# Editing an antibody Fv against Immunity protein 27

The target is Immunity protein 27 of a polymorphic toxin system, from Pseudomonadota.

Target sequence (residues cited without a prefix): MNRKPNIKEAVLIGNWIEKDGSVIQDSVCEQIQWLIDSYFKLIDVNGNNWSALYKNPDDGSYWELTYPKSHMHGGGPPTLQRISEDEAYNRYNVGSSQ

Starting Fv (heavy chain H:, light chain L:, each numbered sequentially): VH: QVQLVESGPGRVKPSQTLSLTCTVSGDSIGSSFYTYNWIRQPAGKELEWIGRIDQFGITEYNPSLKSRVTISVDRSKNEFSLTLNSVTAADTAVYFCGRALGFGEIQYWGQGTLVTVSS VL: AIQMTQSPSTLSASVGDRVTITCRASQDIDDGLAWYQQKPGKAPKLLIYDADKLLSGVPTRFSGSGSGTEFTLTISSLQPDDFASYYCQQHDDGITFGRGTKVEIK

Predicted structure:
């Protein structure tokens, strides 16, 4: 679903669901995928823990992609969560001061 | 229907590099939160996970193979690839590619391709 | 790395038998375990995910149980189509397969 987060949304939590004999992603997973592919700007990737930092180009907010409960079926679905600027700078290489 | 098909040479000489490609059809790499895996199975032996790559190019490798393995993804060709350096006879196996939802169970498997390491 | 100890390595059974296959993980993996069936010359086929959840379309005679470190696949009444090899797989940290269990006709 191609939908931007509204101002009240601070977290998008994907889930796996079963449909027609397959385990598939839910509509929130689809929204997260659209945001990170087509709308949010990739800032940095932390390959050690499979996380990534994105920036909303409209309001400058930082959003972190993670896979909570990665040990669950399908290795845990994605979560895209807004984080503070301080958290972004602490966890990621948020560009140079230039 | 999603299909995965392994391709590459069936025979590789010792000390050379094994290279395989998995072509994905019926769905795009990067359409969802999948990981793309390489698994091998020597004749009559256990399955061994080689490693995986996600749509962003983040990789994870089996520690026992990590020094020799590279996995890559090309979203424009809808392919992902395996490179295994410095092969020996112990690397002779059927090689499978597989797609998992997230970092979990592999739901879609290729048919497998036999790679023989011999002079 | 997480080790998976699967037993038995080979199991002889007759049609109609109850078959039990076990996997033990070297550390707590919660329910991060799957079971696969593999027939000769074919790729593995997923049967059970999240330790105990049967994939739709898999016969109900298959069931999974366990959590933490001890896991079991049960075939309640073995059928001719069930003579195959079975593998467990953990996905809590990387991927590790058990060594497999070959279920053979007695």
């Amino acid at each position: 679903m191609n939908r931007k987060p509204n101002i009240k949304e601070a977290v998008l939590i994907g889930n796996w669901i079963e449909k027609d004999g397959s385990v598939i992603q839910d509509s929130v997973c689809e929204q997260i995928q659209w945001l990170i592919d087509s709308y949010f700007k990739l800032i940095d990737v932390n390959g050690n823990n499979w996380s990534a930092l994105y920036k909303n180009p409209d309001d400058g907010s930082y959003w972190e992609l993670t896979y909570p409960k990665s040990h669950m079926h399908g290795g845990g679905p994605p979560t895209l969560q807004r984080i503070s600027e301080d958290e972004a700078y602490n966890r990621y290489n948020v560009g140079s001061s230039q | 229907q999603v299909q995965l098909v392994e391709s590459g040479p069936g025979r590789v000489k010792p000390s050379q590099t094994l290279s395989l490609t998995c072509t994905v059809s019926g769905d795009s790499i990067g359409s969802s939160f999948y990981t793309y895996n390489w698994i091998r199975q020597p004749a009559g032996k256990e399955l061994e996970w080689i490693g995986r790559i996600d749509q962003f190019g983040i990789t994870e490798y089996n520690p026992s193979l990590k020094s020799r393995v590279t996995i890559s993804v090309d979203r424009s060709k809808n392919e992902f690839s395996l490179t295994l350096n410095s092969v020996t006879a112990a690397d002779t196996a059927v090689y499978f590619c597989g797609r998992a939802l997230g970092f979990g169970e592999i739901q879609y498997w290729g048919q497998g391709t036999l790679v023989t390491v011999s002079s | 790395a997480i080790q998976m100890t699967q037993s038995p390595s080979t199991l002889s059974a007759s049609v109609g038998d109850r078959v039990t296959i076990t996997c033990r993980a070297s550390q707590d993996i919660d329910d991060g375990l799957a079971w696969y069936q593999q027939k000769p010359g074919k790729a593995p086929k997923l049967l059970i995910y999240d330790a105990d959840k049967l994939l739709s379309g898999v016969p109900t005679r298959f069931s999974g149980s366990g959590s933490g470190t001890e896991f079991t696949l049960t075939i309640s009444s073995l059928q001719p189509d069930d003579f195959a090899s079975y593998y467990c797989q953990q996905h809590d940290d990387g991927i590790t397969f058990g060594r497999g269990t070959k279920v053979e006709i007695k």

Every structure and outcome here is a computer prediction, with no laboratory measurement behind it.

Mutant 1 applies H:p.Phe33Tyr, H:p.Leu101Val and L:p.Asp50Gly to the starting design, our first template. It loses heavily on predicted affinity. In the template, H:Phe33 sits among target Ile32, Ile36, Leu65, Tyr67 and Pro78, H:Leu101 touches Trp16, Val23 and Ile24, and L:Asp50 hydrogen-bonds to the His73 backbone. The mutant cannot be placed reliably, so we cannot tell which contact matters.

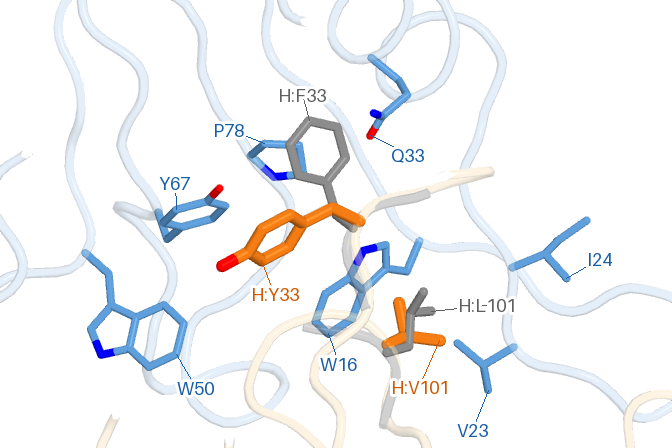
H:p.Phe33Tyr and H:p.Leu101Val near target Trp16, Val23 and Tyr67, with old side chains gray, new ones orange and target residues blue. The close-ups each come from a single predicted structure, whose polar contacts are dashed; only those that persist from model to model count as bonds in the text.

Mutant 2 carries H:p.Gly30Ser, H:p.Ser31Lys and L:p.Asp93Val. It probably binds better, by prediction, and becomes the template. H:Lys31 lays its long side chain against target Gln33, while position 30 gives up a backbone hydrogen bond there. Neighbouring H:Ser32 leaves Gln25 to touch Ile36 and hydrogen-bond to Gln33 and Asp37. CDR-H1 may sit better against this helix, though no edit is isolated. Light-chain position 93 makes no lasting contact either way.

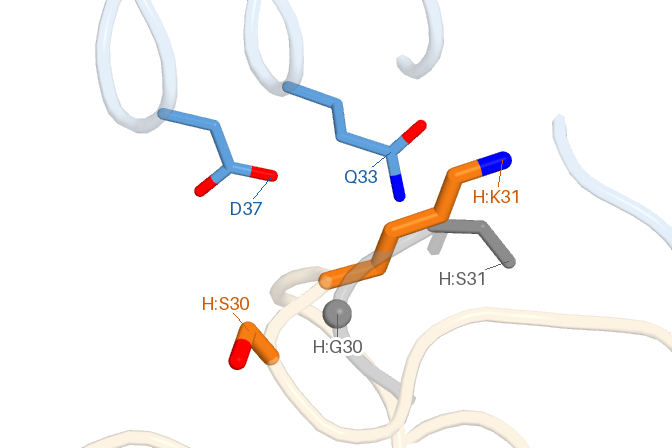
H:p.Ser31Lys and H:p.Gly30Ser beside target Gln33 and Asp37.

Mutant 3 combines H:p.Lys31Ser and L:p.Asp50Ser. It is predicted to engage the target less strongly than the template. H:Ser31 replaces packing against target Gln33 with a hydrogen bond, and the shorter L:Ser50 loses aspartate's hydrogen bonds to His73. Either change could be responsible.

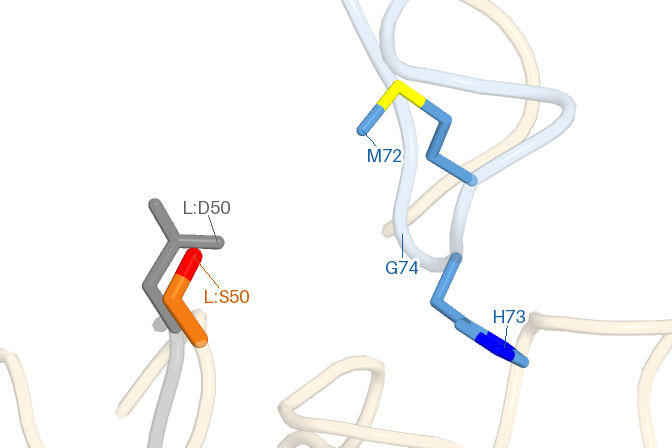
L:p.Asp50Ser beside target Met72, His73 and Gly74.

Mutant 4 introduces H:p.Phe56Tyr and H:p.Glu105Gln. It wins on predicted affinity and becomes the template. In CDR-H2, H:Tyr56 keeps the ring's contacts with target Leu42, Val45, Ala52 and Tyr54, and adds a hydrogen bond to Tyr54, a plausible source of the gain. Position 105 only grazes the target, but nearby H:Gln107 now reaches Ser22. L:Asp50 lets go of His73, so that contact appears dispensable.

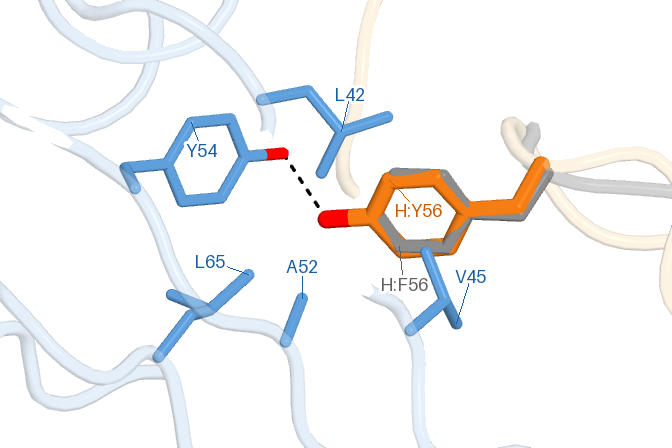
H:p.Phe56Tyr among target Leu42, Val45, Ala52 and Tyr54.

Mutant 5 carries H:p.Lys31Ser, H:p.Phe33Leu and H:p.Tyr56Val. The prediction is that it binds far worse. Two aromatic rings that covered hydrophobic patches give way to smaller, branched side chains, and valine cannot hydrogen-bond to target Tyr54. With no trustworthy pose, lost packing is only a guess.

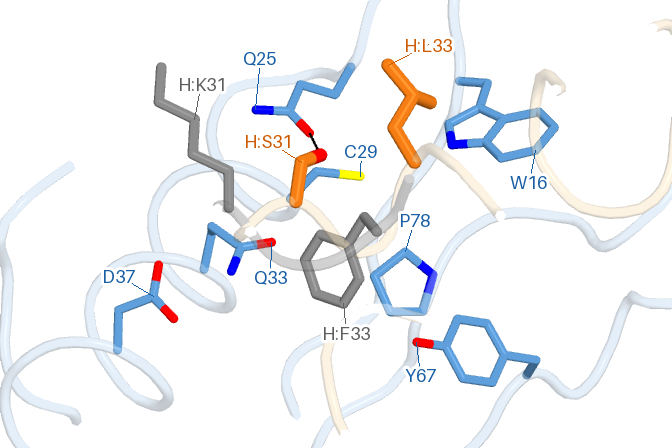
H:p.Phe33Leu and H:p.Lys31Ser near target Trp16, Gln33 and Pro78.

Mutant 6 changes CDR-H3 with H:p.Phe103Tyr and H:p.Gly104Thr. Its modelled binding is about as strong as the template's, and the template stays. H:Tyr103 keeps target Trp50 and the backbone hydrogen bond with Gly74 but loses Tyr67, while H:Thr104 settles against Gly75. These changes may cancel.

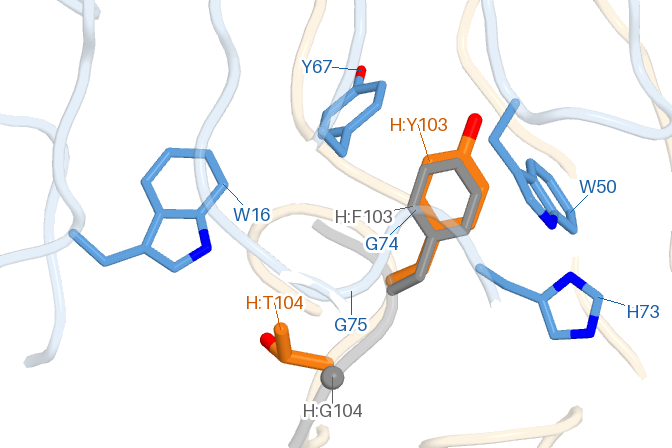
H:p.Phe103Tyr and H:p.Gly104Thr near target Trp50, Tyr67, Gly74 and Gly75.

Mutant 7 pairs L:p.Asp31Gly with L:p.Leu55Asn. It loses by a wide margin on predicted affinity. Position 31 has no stable target contact before or after. L:Leu55 rested against target Ser22, whereas polar L:Asn55 only brushes Gly21. H:Ser32 also leaves Ile36 and Asp37, suggesting that the whole Fv shifts.

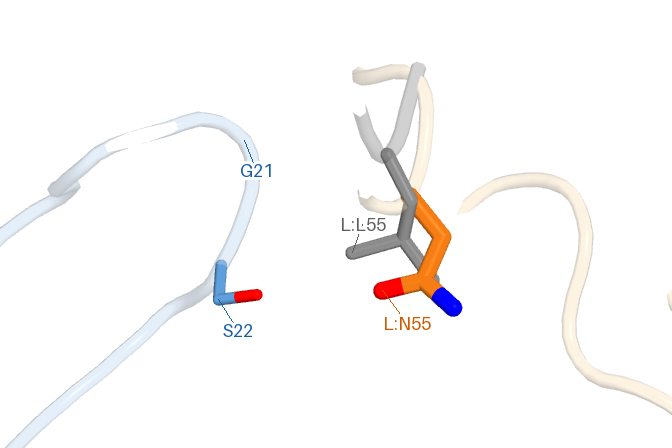
L:p.Leu55Asn beside target Gly21 and Ser22, with the old binder laid onto the new pose.

Mutant 8 carries H:p.Leu101Met and H:p.Gln107Phe. It is expected to bind worse. H:Met101 keeps target Trp16 and Val23 but misses Ile24. H:Phe107 has no amide to preserve glutamine's hydrogen bond to the Val23 backbone, and H:Ser32 again leaves Ile36 and Asp37. A looser hold on the target's strand may explain the result.

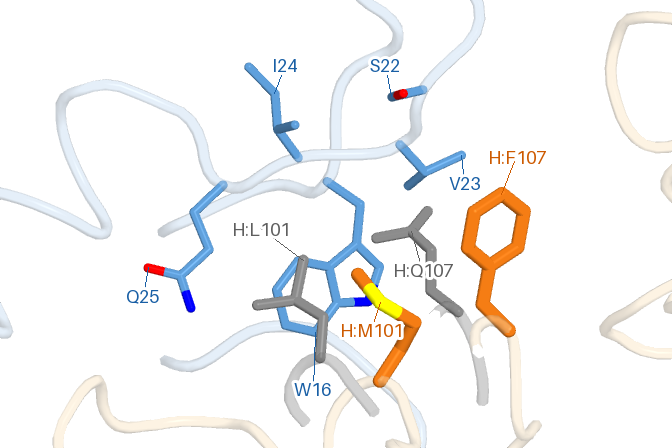
H:p.Leu101Met and H:p.Gln107Phe near target Trp16, Ser22, Val23 and Ile24.

Mutant 9 combines H:p.Gly104Phe, L:p.Tyr49Lys and L:p.Leu55Trp. It is modelled as engaging the target much less strongly. H:Phe104 adds contact along target His73 to Gly75, but framework residue L:Lys49 loses Glu18, and L:Trp55 moves from Ser22 to Val23. H:Leu101 loses Val23 and H:Phe33 loses Trp16. The new rings may be displacing useful contacts.

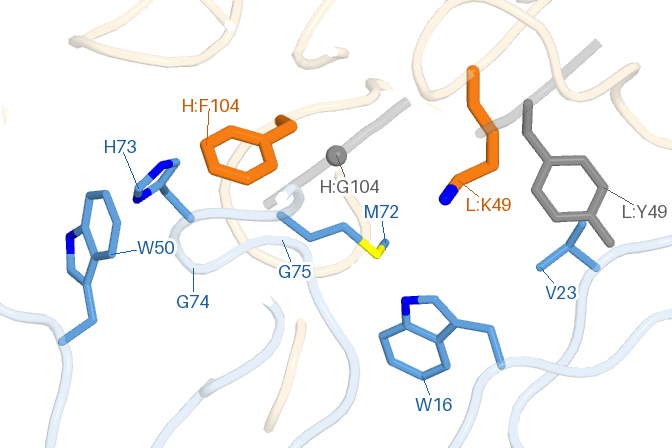
H:p.Gly104Phe and L:p.Tyr49Lys near target Val23, His73, Gly74 and Gly75.

Mutant 10 makes two reversions, H:p.Tyr56Phe and L:p.Val93Asp. It trails the template on predicted affinity. H:Phe56 covers the same patch but lacks the hydrogen bond to target Tyr54, and position 93 stays clear of the target. Together with mutant 4, this suggests the hydroxyl helps, although neither tests it alone.

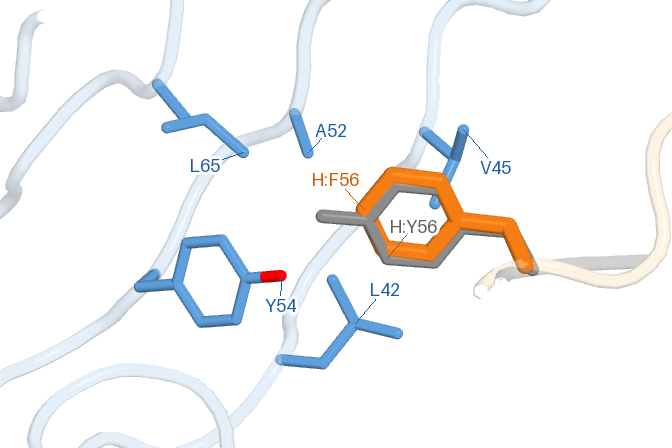
H:p.Tyr56Phe among target Leu42, Val45, Ala52 and Tyr54.

Mutant 11 carries H:p.Phe33Tyr and L:p.Asp30Glu. It probably binds far worse, according to the prediction. H:Tyr33 hydrogen-bonds to the target Gln33 backbone and reaches Gln25 and Cys29, but leaves Leu65 and Tyr67. The longer L:Glu30 largely loses His71. Both mutants containing H:Tyr33 fare badly, so this greasy pocket may dislike a hydroxyl, though other edits accompany it each time.

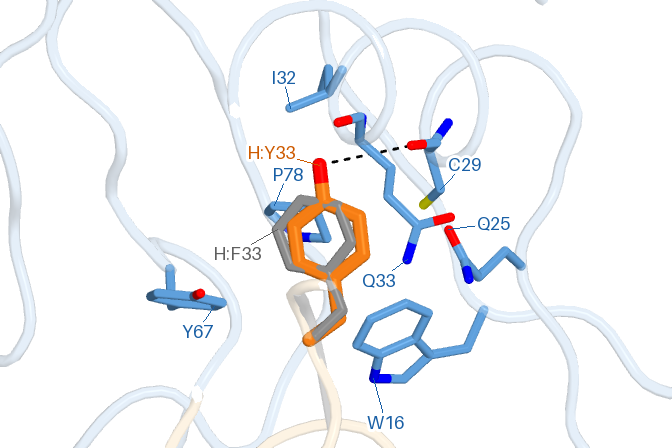
H:p.Phe33Tyr among target Gln25, Cys29, Gln33 and Tyr67.

Mutant 12 introduces H:p.Tyr34Arg, L:p.Tyr49Thr and L:p.Ser56Thr. It is predicted to bind about as strongly as the template, which stays. H:Arg34 gains a hydrogen bond to target Gln25, while L:Thr49 gives up most of the ring's contact with Glu18 and Val23. L:Thr56 loses the bond to Gly21 but, still bearing a hydroxyl, keeps those to Glu18.

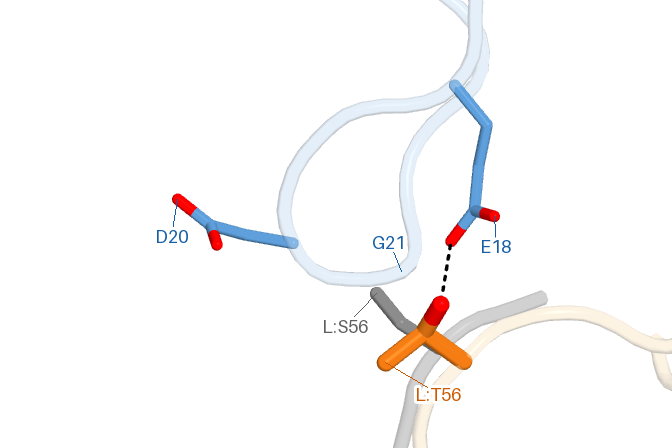
L:p.Ser56Thr beside target Glu18, Asp20 and Gly21.

Mutant 13 combines H:p.Gln55Leu, L:p.Ser56Arg and L:p.Asp92Gln. It loses heavily on predicted affinity. In the template, H:Gln55 skims target Leu65 and Tyr67, L:Ser56 hydrogen-bonds to Glu18 and Gly21, and L:Asp92 lies against His71. Arginine might seem a natural partner for Glu18, but no dependable pose emerges, leaving the loss unexplained.

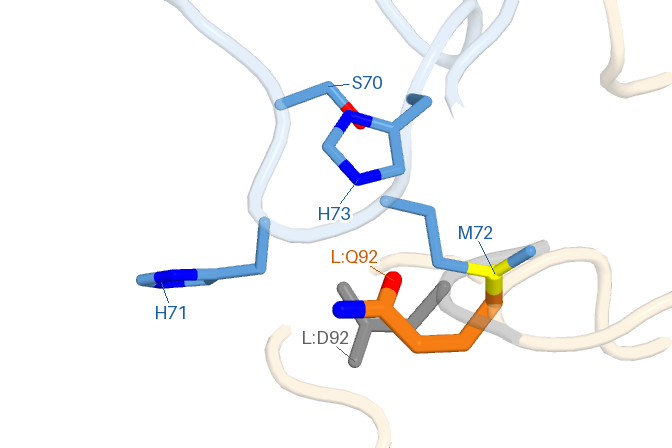
L:p.Asp92Gln beside target His71, Met72 and His73.

Mutant 14 carries H:p.Phe103Tyr, H:p.Gly104Thr and L:p.Gly32Asp. It is expected to bind far better and becomes the template. H:Tyr103 touches target Trp50, Tyr67 and Gly74, though the backbone hydrogen bond goes, and H:Thr104 meets Gly75. H:Leu101 gains Gln25, and L:Leu55 gains Glu18 and Gly21. Mutant 6 differs only in lacking L:Asp32, so this CDR-L1 edit makes the difference in this background. It merely grazes His71, so its effect may be indirect.

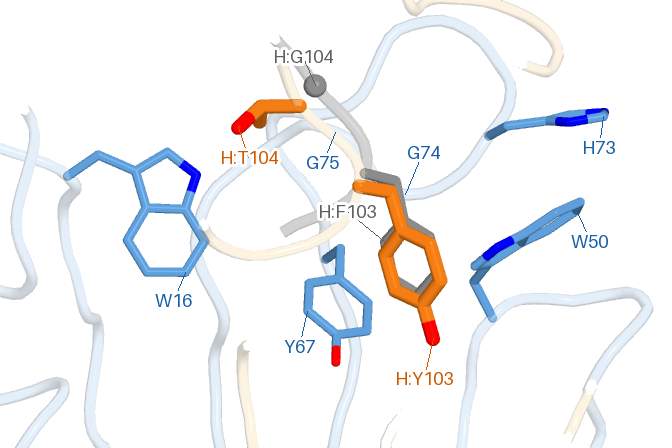
H:p.Phe103Tyr and H:p.Gly104Thr near target Trp50, Tyr67, Gly74 and Gly75.

Mutant 15 pairs L:p.Asp28Ser with L:p.Ser56His. Its modelled binding is much weaker than the template's. L:Ser28 loses a marginal contact with target His71. L:His56 keeps its backbone hydrogen bond to Glu18 but loses serine's other bonds to Glu18 and Gly21. With threonine tolerated and arginine and histidine appearing in poor mutants, this position may prefer a small hydroxyl side chain.

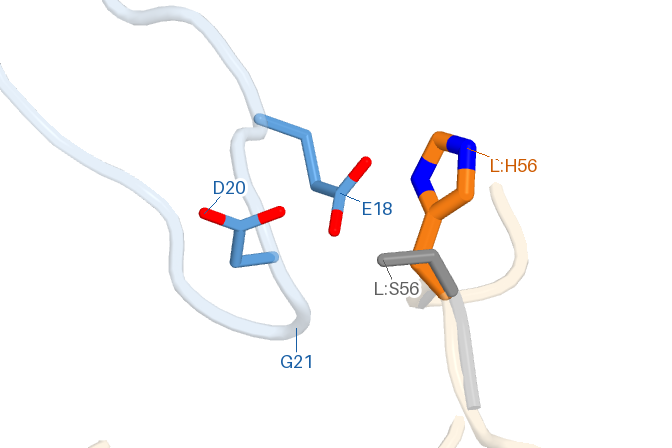
L:p.Ser56His beside target Glu18, Asp20 and Gly21.

Mutant 16 carries H:p.Phe33Met and L:p.Gly94Lys. It roughly ties on predicted affinity, and the template stays. H:Met33 keeps target Ile32, Gln33 and Pro78 but loses Trp16, Ile36, Leu65 and Tyr67. Position 94 skims His73 either way. The contacts do not explain the tie, but a ring at position 33 is apparently not essential here.

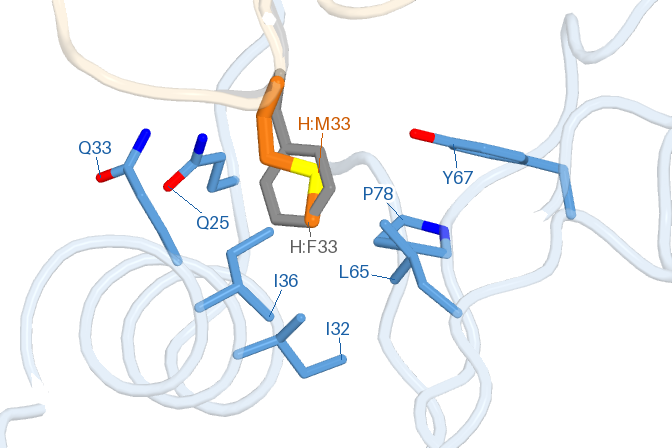
H:p.Phe33Met among target Ile32, Gln33, Tyr67 and Pro78.

Mutant 17 combines H:p.Gly102Leu, H:p.Tyr103Pro and L:p.Asp32Tyr. It is predicted to bind worse. H:Leu102 gains target Trp16, Tyr67 and Gly75, while H:Pro103 keeps Trp50 but loses Tyr67. L:Tyr32 reaches His73 and the Lys69 backbone. Elsewhere, contacts with Glu18, Gln25 and His71 disappear. Losing the helpful L:Asp32, or reshaping CDR-H3 with proline, may outweigh the additions.

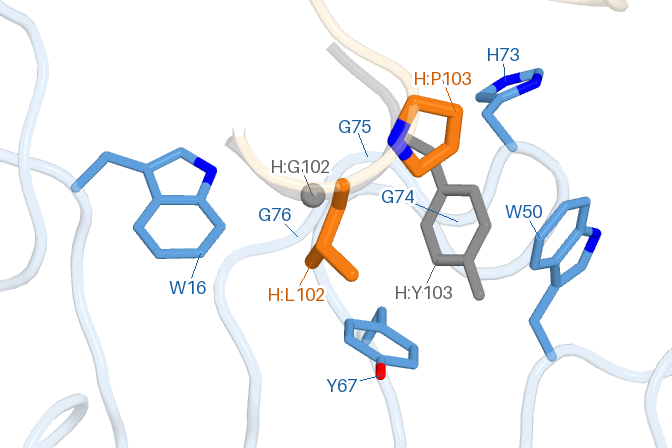
H:p.Tyr103Pro and H:p.Gly102Leu near target Trp16, Trp50, Tyr67 and Gly75.

The best design overall is mutant 14, which retains the edits of mutants 2 and 4. It has a confidently modelled interface and is predicted to bind far better than the start.

Final sequence: VH: QVQLVESGPGRVKPSQTLSLTCTVSGDSISKSFYTYNWIRQPAGKELEWIGRIDQYGITEYNPSLKSRVTISVDRSKNEFSLTLNSVTAADTAVYFCGRALGYTQIQYWGQGTLVTVSS VL: AIQMTQSPSTLSASVGDRVTITCRASQDIDDDLAWYQQKPGKAPKLLIYDADKLLSGVPTRFSGSGSGTEFTLTISSLQPDDFASYYCQQHDVGITFGRGTKVEIK

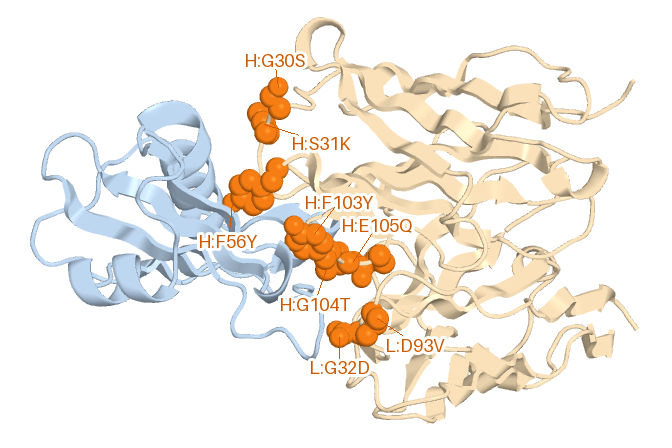
The whole final complex, with the target pale blue, the binder pale orange and side chains that differ from the start as orange spheres.

The predictions favor a hydrophobic heavy-chain core for this target: phenylalanine, or possibly methionine, at H:33 against target Ile32 and Pro78, leucine at H:101 against Trp16 and Val23, and an aromatic ring at H:103 against Trp50. They also favor tyrosine at H:56, covering Leu42 and Val45 while hydrogen-bonding to Tyr54.

Around that core, they favor H:Lys31 and H:Ser32 along the Gln33 helix, H:Gln107 at the Val23 backbone, L:Leu55 near Ser22, and serine or threonine at L:56 for Glu18. Near His71 they favor aspartates, with the clearest evidence for L:Asp32, alongside H:Tyr103 and H:Thr104.

They disfavor mutants with tyrosine or leucine at H:33, large side chains at L:56, or added bulk that disturbs existing CDR-H3 contacts. Because edits came in groups, most of these preferences remain inferences.